Scientist: The target is a molybdopterin-binding protein, or possibly one domain of it: MKVSARNKLAGTVKEVRLGAVMAIVKVQVGDNIVEAAITKDSAEDLGLKAGDQVTAMIKSTSVMIMK

The starting design is a 94-residue minibinder: SSEEKEDNIIKNMSDKELRKKFEKAFEEIEKEFDISPEDEAMLKEAMESMFKLFKKGKAFKVLRDYEQMAKEYPDQEVLKFMVKLAKKVIRLVQ

Folding the sequences together gives this model.
């Protein structure tokens, strides 16, 4: 598998908020929170729960900079 | 309640008719958001799940849950999309 993994942030799941069709997952990465919006099915397929060790993956073109 | 009556109306619609309303609503809302192809695929998967819940008479429960989620996570545009989708489909049924 060839992946341009420009942003891979190891962290711990702090919270999983399951909605009816979507889920919000908060991942603690150092002193920061990375928040992901995924489908409920994806969250359940991954078995995500608080305390899980995960990697937040972000495409470089999705990162914005503010100074 | 009025919401229970509307849920029953939606539940009893033919699959074809309700799916057309979902597709119309999705297309209209999609114009309001800057959606990447990957996000569009995810949102279409979520739409199919929402359609199934509407067919189970749960349209207003879904709407209220997502309204609450959107308040909890105000920066999550996909939640705003889902709220608008649910609202627009419900309105198209009325």
């Amino acid at each position: 598998m060839k992946v341009s993994a420009r942003n891979k942030l190891a962290g711990t799941v702090k919270e999983v908020r399951l909605g009816a069709v979507m889920a919000i997952v908060k991942v603690q990465v150092g002193d920061n929170i990375v928040e992901a919006a995924i489908t409920k099915d994806s969250a359940e397929d991954l078995g995500l729960k608080a305390g899980d060790q995960v990697t937040a993956m972000i495409k470089s073109t999705s990162v914005m900079i503010m100074k | 309640s009025s919401e229970e009556k509307e849920d029953n109306i939606i539940k009893n619609m033919s699959d074809k008719e309700l799916r057309k309303k979902f597709e119309k609503a999705f297309e209209e809302i999609e114009k309001e958001f800057d959606i990447s192809p990957e996000d569009e695929a995810m949102l279409k998967e979520a739409m199919e799940s929402m359609f199934k819940l509407f067919k189970k008479g749960k349209a207003f429960k879904v709407l209220r849950d997502y309204e609450q989620m959107a308040k909890e996570y105000p920066d999550q545009e996909v939640l705003k999309f889902m709220v608008k989708l649910a609202k627009k489909v419900i309105r198209l049924v009325q």

Where does it sit?

Colleague: Against the target's strands and the loop from Gly19 to Val21. Structures and outcomes here all come from computational prediction, with nothing measured in a lab.

Scientist: The start is our first reference. Binder residues Glu27, in helix 2, and Phe60, in helix 4, make no lasting target contact. Is binding preserved, improved, or reduced following Glu27Asn with Phe60Gln?

Colleague: Preserved, in the prediction. Neither replacement engages the target, which probably explains it.

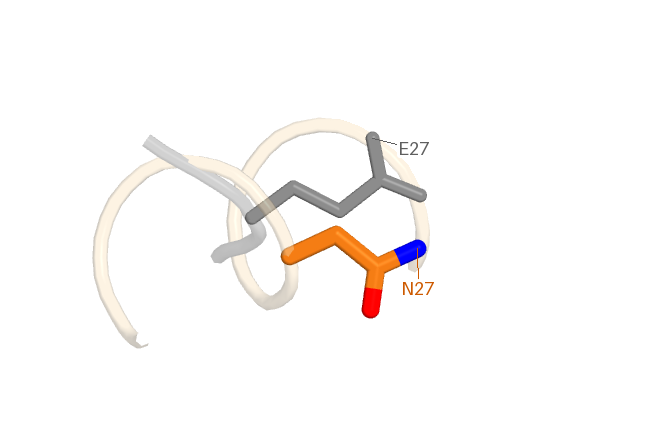
Glu27Asn, with no target residue near enough to draw; close-ups show old side chains gray, new ones orange and target residues blue. Dashes in these pictures mark polar contacts in a single prediction; some don't hold up in repeat predictions, and the text doesn't count them.

Scientist: Binder Val78, in helix 5, rests on target Met22. Which way does Val78Thr shift affinity?

Colleague: Neither way; predicted affinity is about unchanged. Threonine only grazes target Met22 and Ala37, suggesting valine's packing matters little.

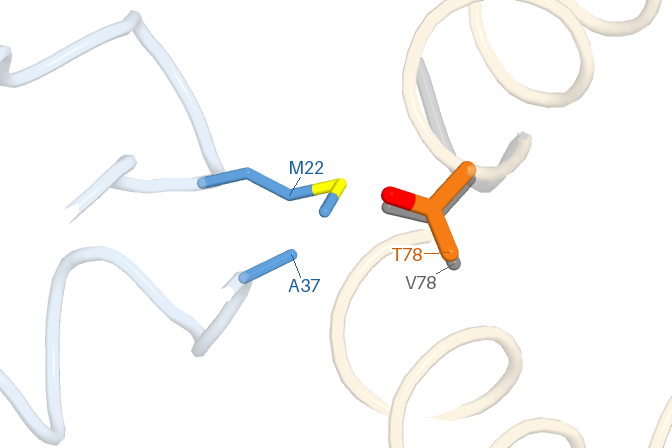
Val78Thr beside target Met22 and Ala37.

Scientist: Binder Ala46, in helix 3, lies against target Val21. Your verdict on Ala46Gly: tighter, looser, or the same?

Colleague: The same, as modelled. Glycine hardly reaches Val21, so the methyl group seems dispensable.

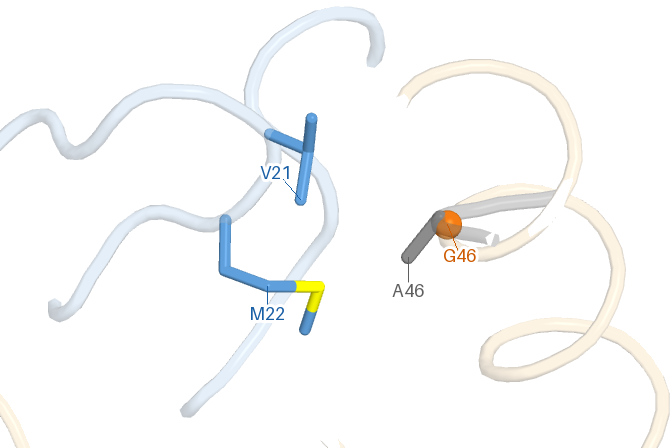
Ala46Gly beside target Val21 and Met22.

Scientist: Binder Ser49, in helix 3, also touches target Val21. Is binding lower or higher after Ser49Lys?

Colleague: Neither, by prediction. Lysine keeps that contact and adds a salt bridge to target Asp41, perhaps offset by the cost of restraining a flexible side chain.

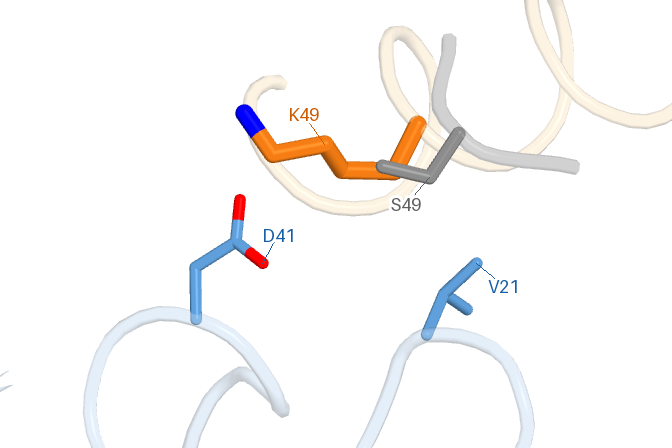
Ser49Lys beside target Val21 and Asp41.

Scientist: Binder Met69, in helix 4, contacts target Arg17 and Gly19. Tyr73, in a binder loop, hydrogen-bonds to target Glu15 and lies against Arg17, Ile24 and Lys26. Is binding preserved, improved, or reduced following Met69Gln with Tyr73Ile?

Colleague: Predicted binding is reduced. The binder's placement is too uncertain to describe new contacts, and neither change can be blamed alone.

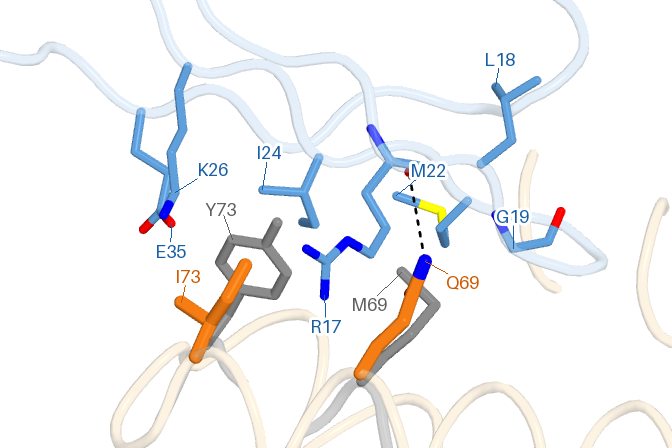
Met69Gln and Tyr73Ile near target Arg17, Gly19, Ile24 and Lys26.

Scientist: Binder Tyr66, in helix 4, covers target Gly19 through Met22, hydrogen-bonding to the backbone of Val21 and Met22. Which way does affinity move with Tyr66Ser plus Tyr73Trp?

Colleague: Sharply upward in the prediction, and this becomes the reference. Serine just brushes target Val21, while tryptophan keeps only Arg17 and Ile24. Binder Met50 now meets target Val21, binder Asp65 meets target Gly19, and binder Ser49 trades Val21 for a hydrogen bond to target Asp41. Removing Tyr66's bulk may let the helices settle differently, though this trial cannot separate the changes.

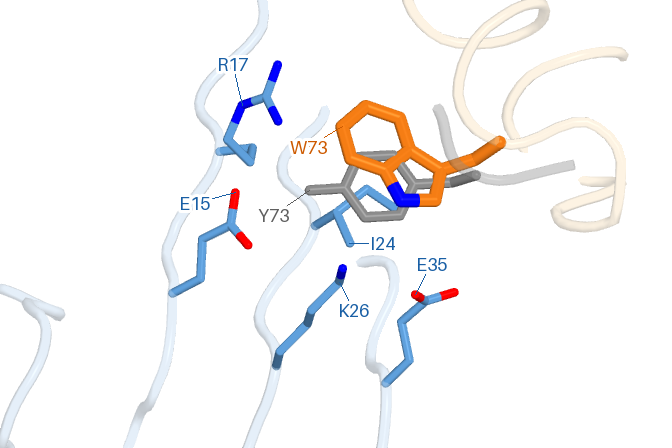
Tyr73Trp near target Glu15, Arg17, Ile24 and Lys26.

Scientist: Binder Trp73 now leans on target Arg17 and Ile24. Is Trp73Tyr tighter, looser, or the same?

Colleague: Tighter, as computed. Tyrosine keeps both contacts, touches target Glu35 and regains the Glu15 hydrogen bond; the smaller ring may fit better. This becomes the reference. It differs from the start only by Tyr66Ser, which isolates that change as beneficial.

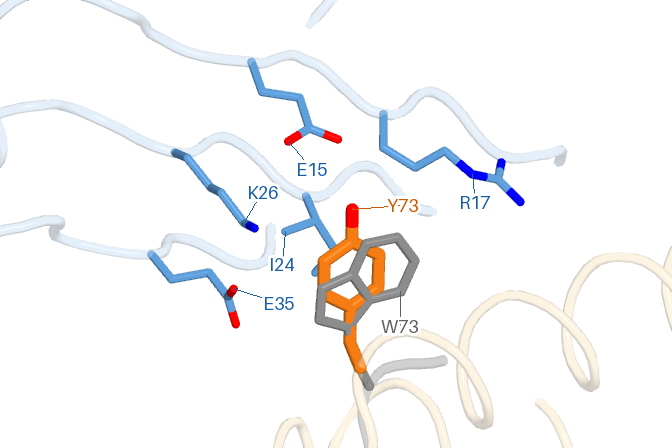
Trp73Tyr near target Glu15, Arg17, Ile24 and Glu35.

Scientist: Binder loop residue Gln76 touches target Ile24 and hydrogen-bonds to Glu35. Is binding lower or higher after Gln76Lys?

Colleague: Essentially the same, by prediction. Lysine forms a salt bridge with Glu35, but binder Asp75 now lies near that negative charge and binder Tyr73 loses several contacts. These effects may cancel.

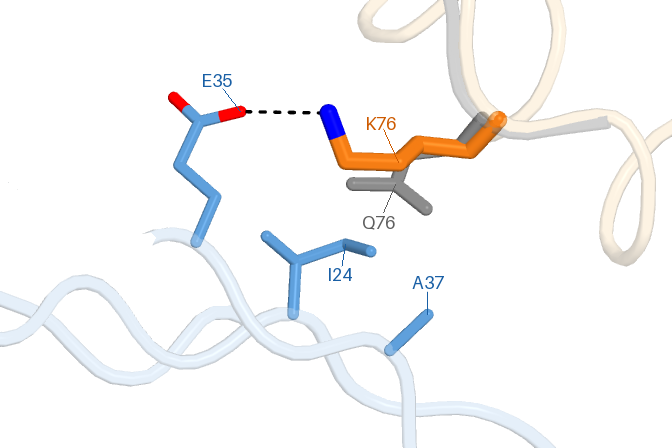
Gln76Lys beside target Ile24, Glu35 and Ala37.

Scientist: Binder Ser49 hydrogen-bonds to target Asp41. Does Ser49Tyr preserve, improve, or reduce binding?

Colleague: It reduces predicted binding. The ring lies against target Ala20, Val21 and Asp41, but serine's hydrogen bond disappears, as does one between binder Glu45 and target Thr39. A rigid ring may be harder to accommodate than the flexible lysine tolerated earlier.

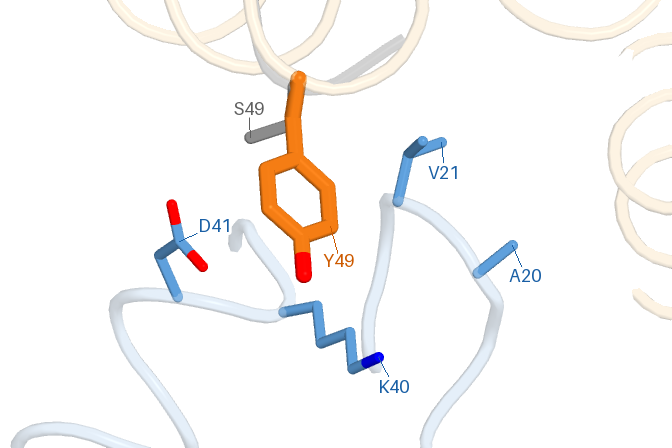
Ser49Tyr beside target Ala20, Val21, Lys40 and Asp41.

Scientist: Binder Tyr73 hydrogen-bonds to target Glu15 and contacts Arg17, Ile24 and Glu35. Predict the direction for Tyr73Phe.

Colleague: Neither direction; affinity is expected to hold. Phenylalanine retains only Arg17 and Ile24, so tyrosine's advantage over tryptophan probably reflects ring shape more than hydrogen bonding.

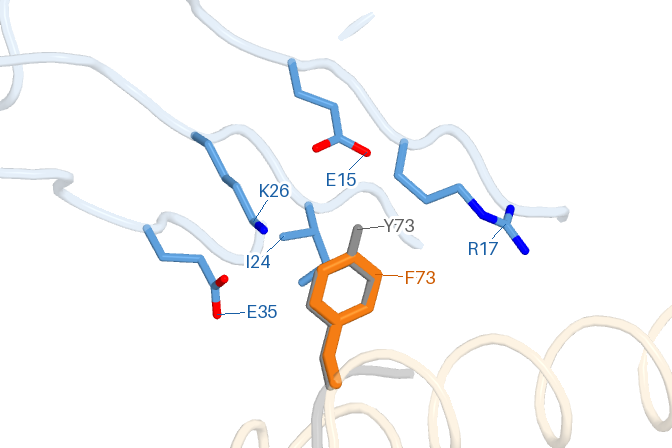
Tyr73Phe near target Glu15, Arg17, Ile24 and Glu35.

Scientist: Binder Met50, in helix 3, rests on target Val21, while binder Met69 spans target Arg17, Gly19, Met22 and Ala23. Your verdict on Met50Ala with Met69Glu?

Colleague: Far looser, as modelled. Alanine scarcely reaches Val21, and glutamate replaces methionine's packing with a hydrogen bond to Gly19's backbone. Lost nonpolar contact is a likely cause, though each change's share is unknown.

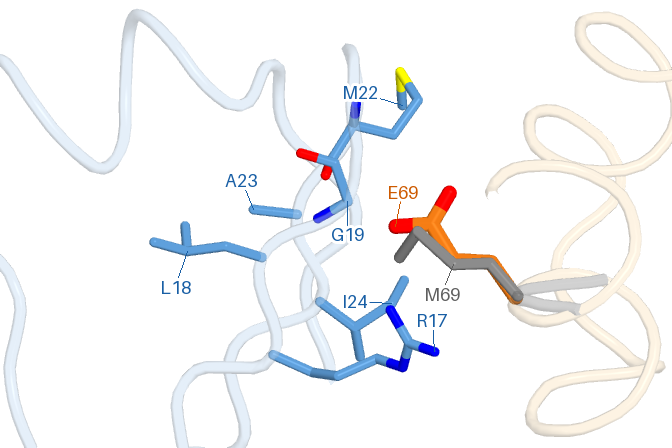
Met69Glu near target Arg17, Gly19, Met22 and Ala23.

Scientist: Binder Glu45, in helix 3, touches and hydrogen-bonds to target Thr39, near the like-charged Asp41. Is binding lower or higher after Glu45Ser?

Colleague: Neither, in the prediction. Serine only skims Thr39; relief from charge repulsion may balance the lost contact.

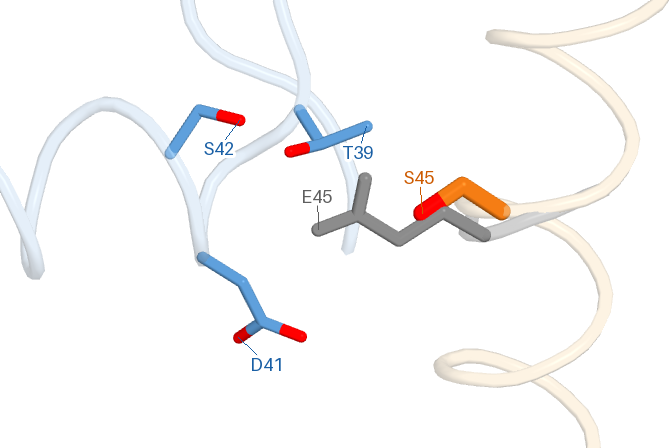
Glu45Ser beside target Thr39, Asp41 and Ser42.

Scientist: Binder Ser49 and Gln76 hydrogen-bond to target Asp41 and Glu35, respectively. Is binding preserved, improved, or reduced following Ser49Asp with Gln76Asn?

Colleague: Reduced, as computed. Aspartate puts negative charge beside Asp41, and the shorter asparagine hardly reaches target Ile24, Glu35 or Ala37. Binder Met50 also leaves target Val21. Either change could be responsible.

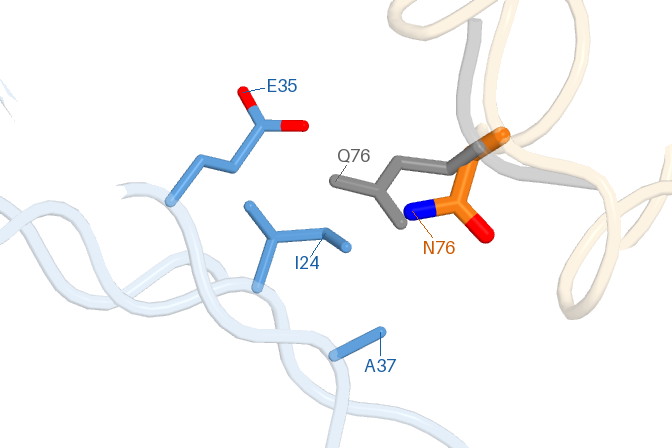
Gln76Asn beside target Ile24, Glu35 and Ala37.

Scientist: Binder Glu72, in helix 4, forms a salt bridge with target Arg17; binder Leu79, in helix 5, sits on target Met22 and Ile24. Which way does Glu72Trp with Leu79Val shift affinity?

Colleague: Downward; predicted affinity drops. Tryptophan lies against Arg17 without pairing its charge, and the shorter valine merely grazes Ile24. Either loss, or both, could matter.

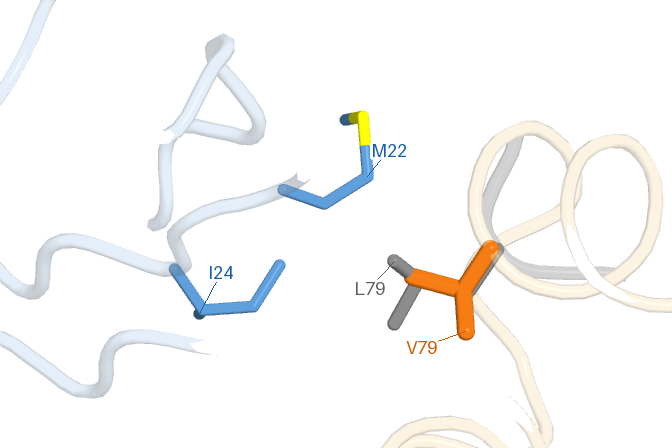
Leu79Val beside target Met22 and Ile24.

Scientist: In binder helix 3, Glu45 contacts target Thr39 and Leu53 contacts target Ala20. Is Glu45Ile with Leu53Phe tighter, looser, or the same?

Colleague: The same, by prediction. Isoleucine touches Thr39 without a hydrogen bond, and phenylalanine covers target Ala20 and Val21. The extra contact brings no evident gain.

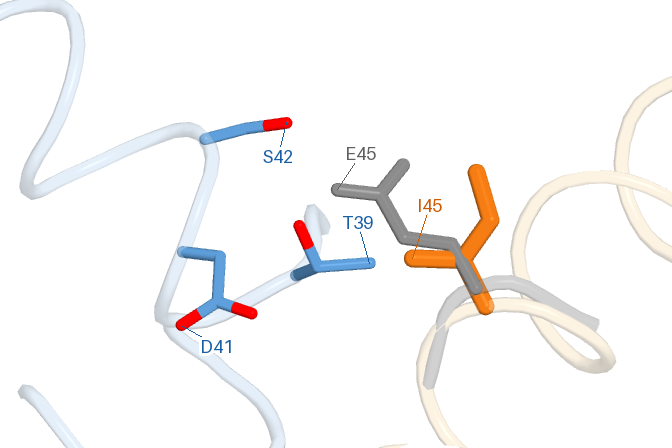
Glu45Ile beside target Thr39, Asp41 and Ser42.

Scientist: Binder Met69 spans target Arg17, Gly19, Met22 and Ala23, while binder Val78 only brushes target Met22 and Ala37. Is binding lower or higher after Met69Pro with Val78Glu?

Colleague: Much lower, as modelled. Proline makes only glancing contact with target Arg17, Leu18 and Gly19, and glutamate stays as peripheral as valine. Proline sacrifices packing and may distort helix 4, but the added charge could also contribute.

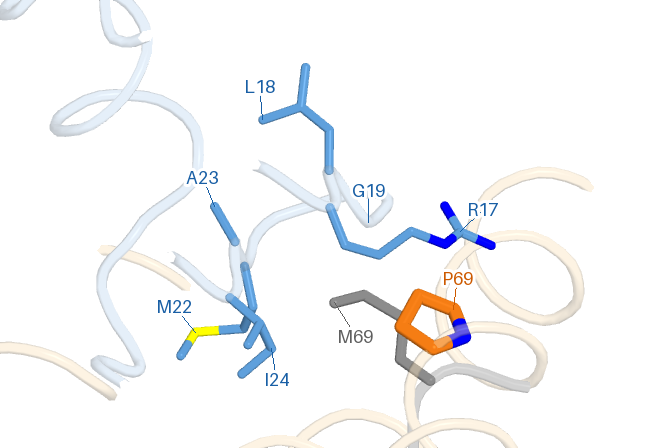
Met69Pro near target Arg17, Leu18, Gly19 and Met22.

Scientist: Which design is best overall?

Colleague: The reference carrying Tyr66Ser alone, predicted to bind far better than the start, with a confidently modelled interface: SSEEKEDNIIKNMSDKELRKKFEKAFEEIEKEFDISPEDEAMLKEAMESMFKLFKKGKAFKVLRDSEQMAKEYPDQEVLKFMVKLAKKVIRLVQ

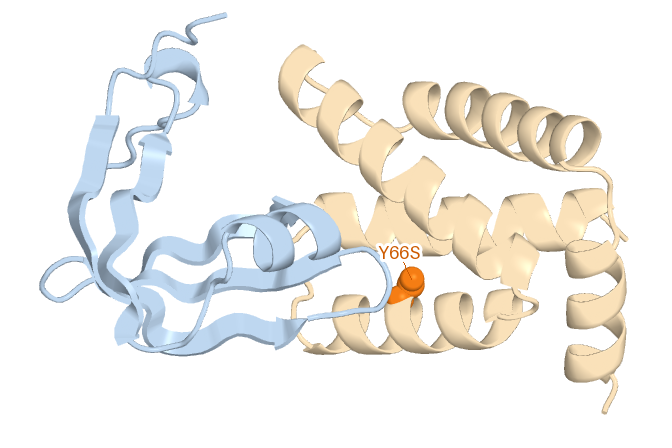
The final complex, target pale blue and binder pale orange, with the Tyr66Ser side chain as orange spheres.

Scientist: What does this target want from a binder?

Colleague: The predictions favor small serine over tyrosine at binder position 66, and tyrosine or phenylalanine at 73, against target Arg17 and Ile24. They also appear to favor nonpolar Met50, Met69 and Leu79 over the target stretch from Gly19 to Ile24, Glu72 paired with target Arg17, and a side chain at 76 long enough to reach target Glu35. That evidence comes mostly from paired changes, although every trial replacing Met69 fares worse.

At binder position 49, serine or lysine suits target Asp41, whereas tyrosine and possibly aspartate are best avoided. Position 45 is tolerant. Above all, the predictions favor avoiding bulk at 66 while keeping the surrounding nonpolar packing; a new salt bridge does not by itself ensure a gain.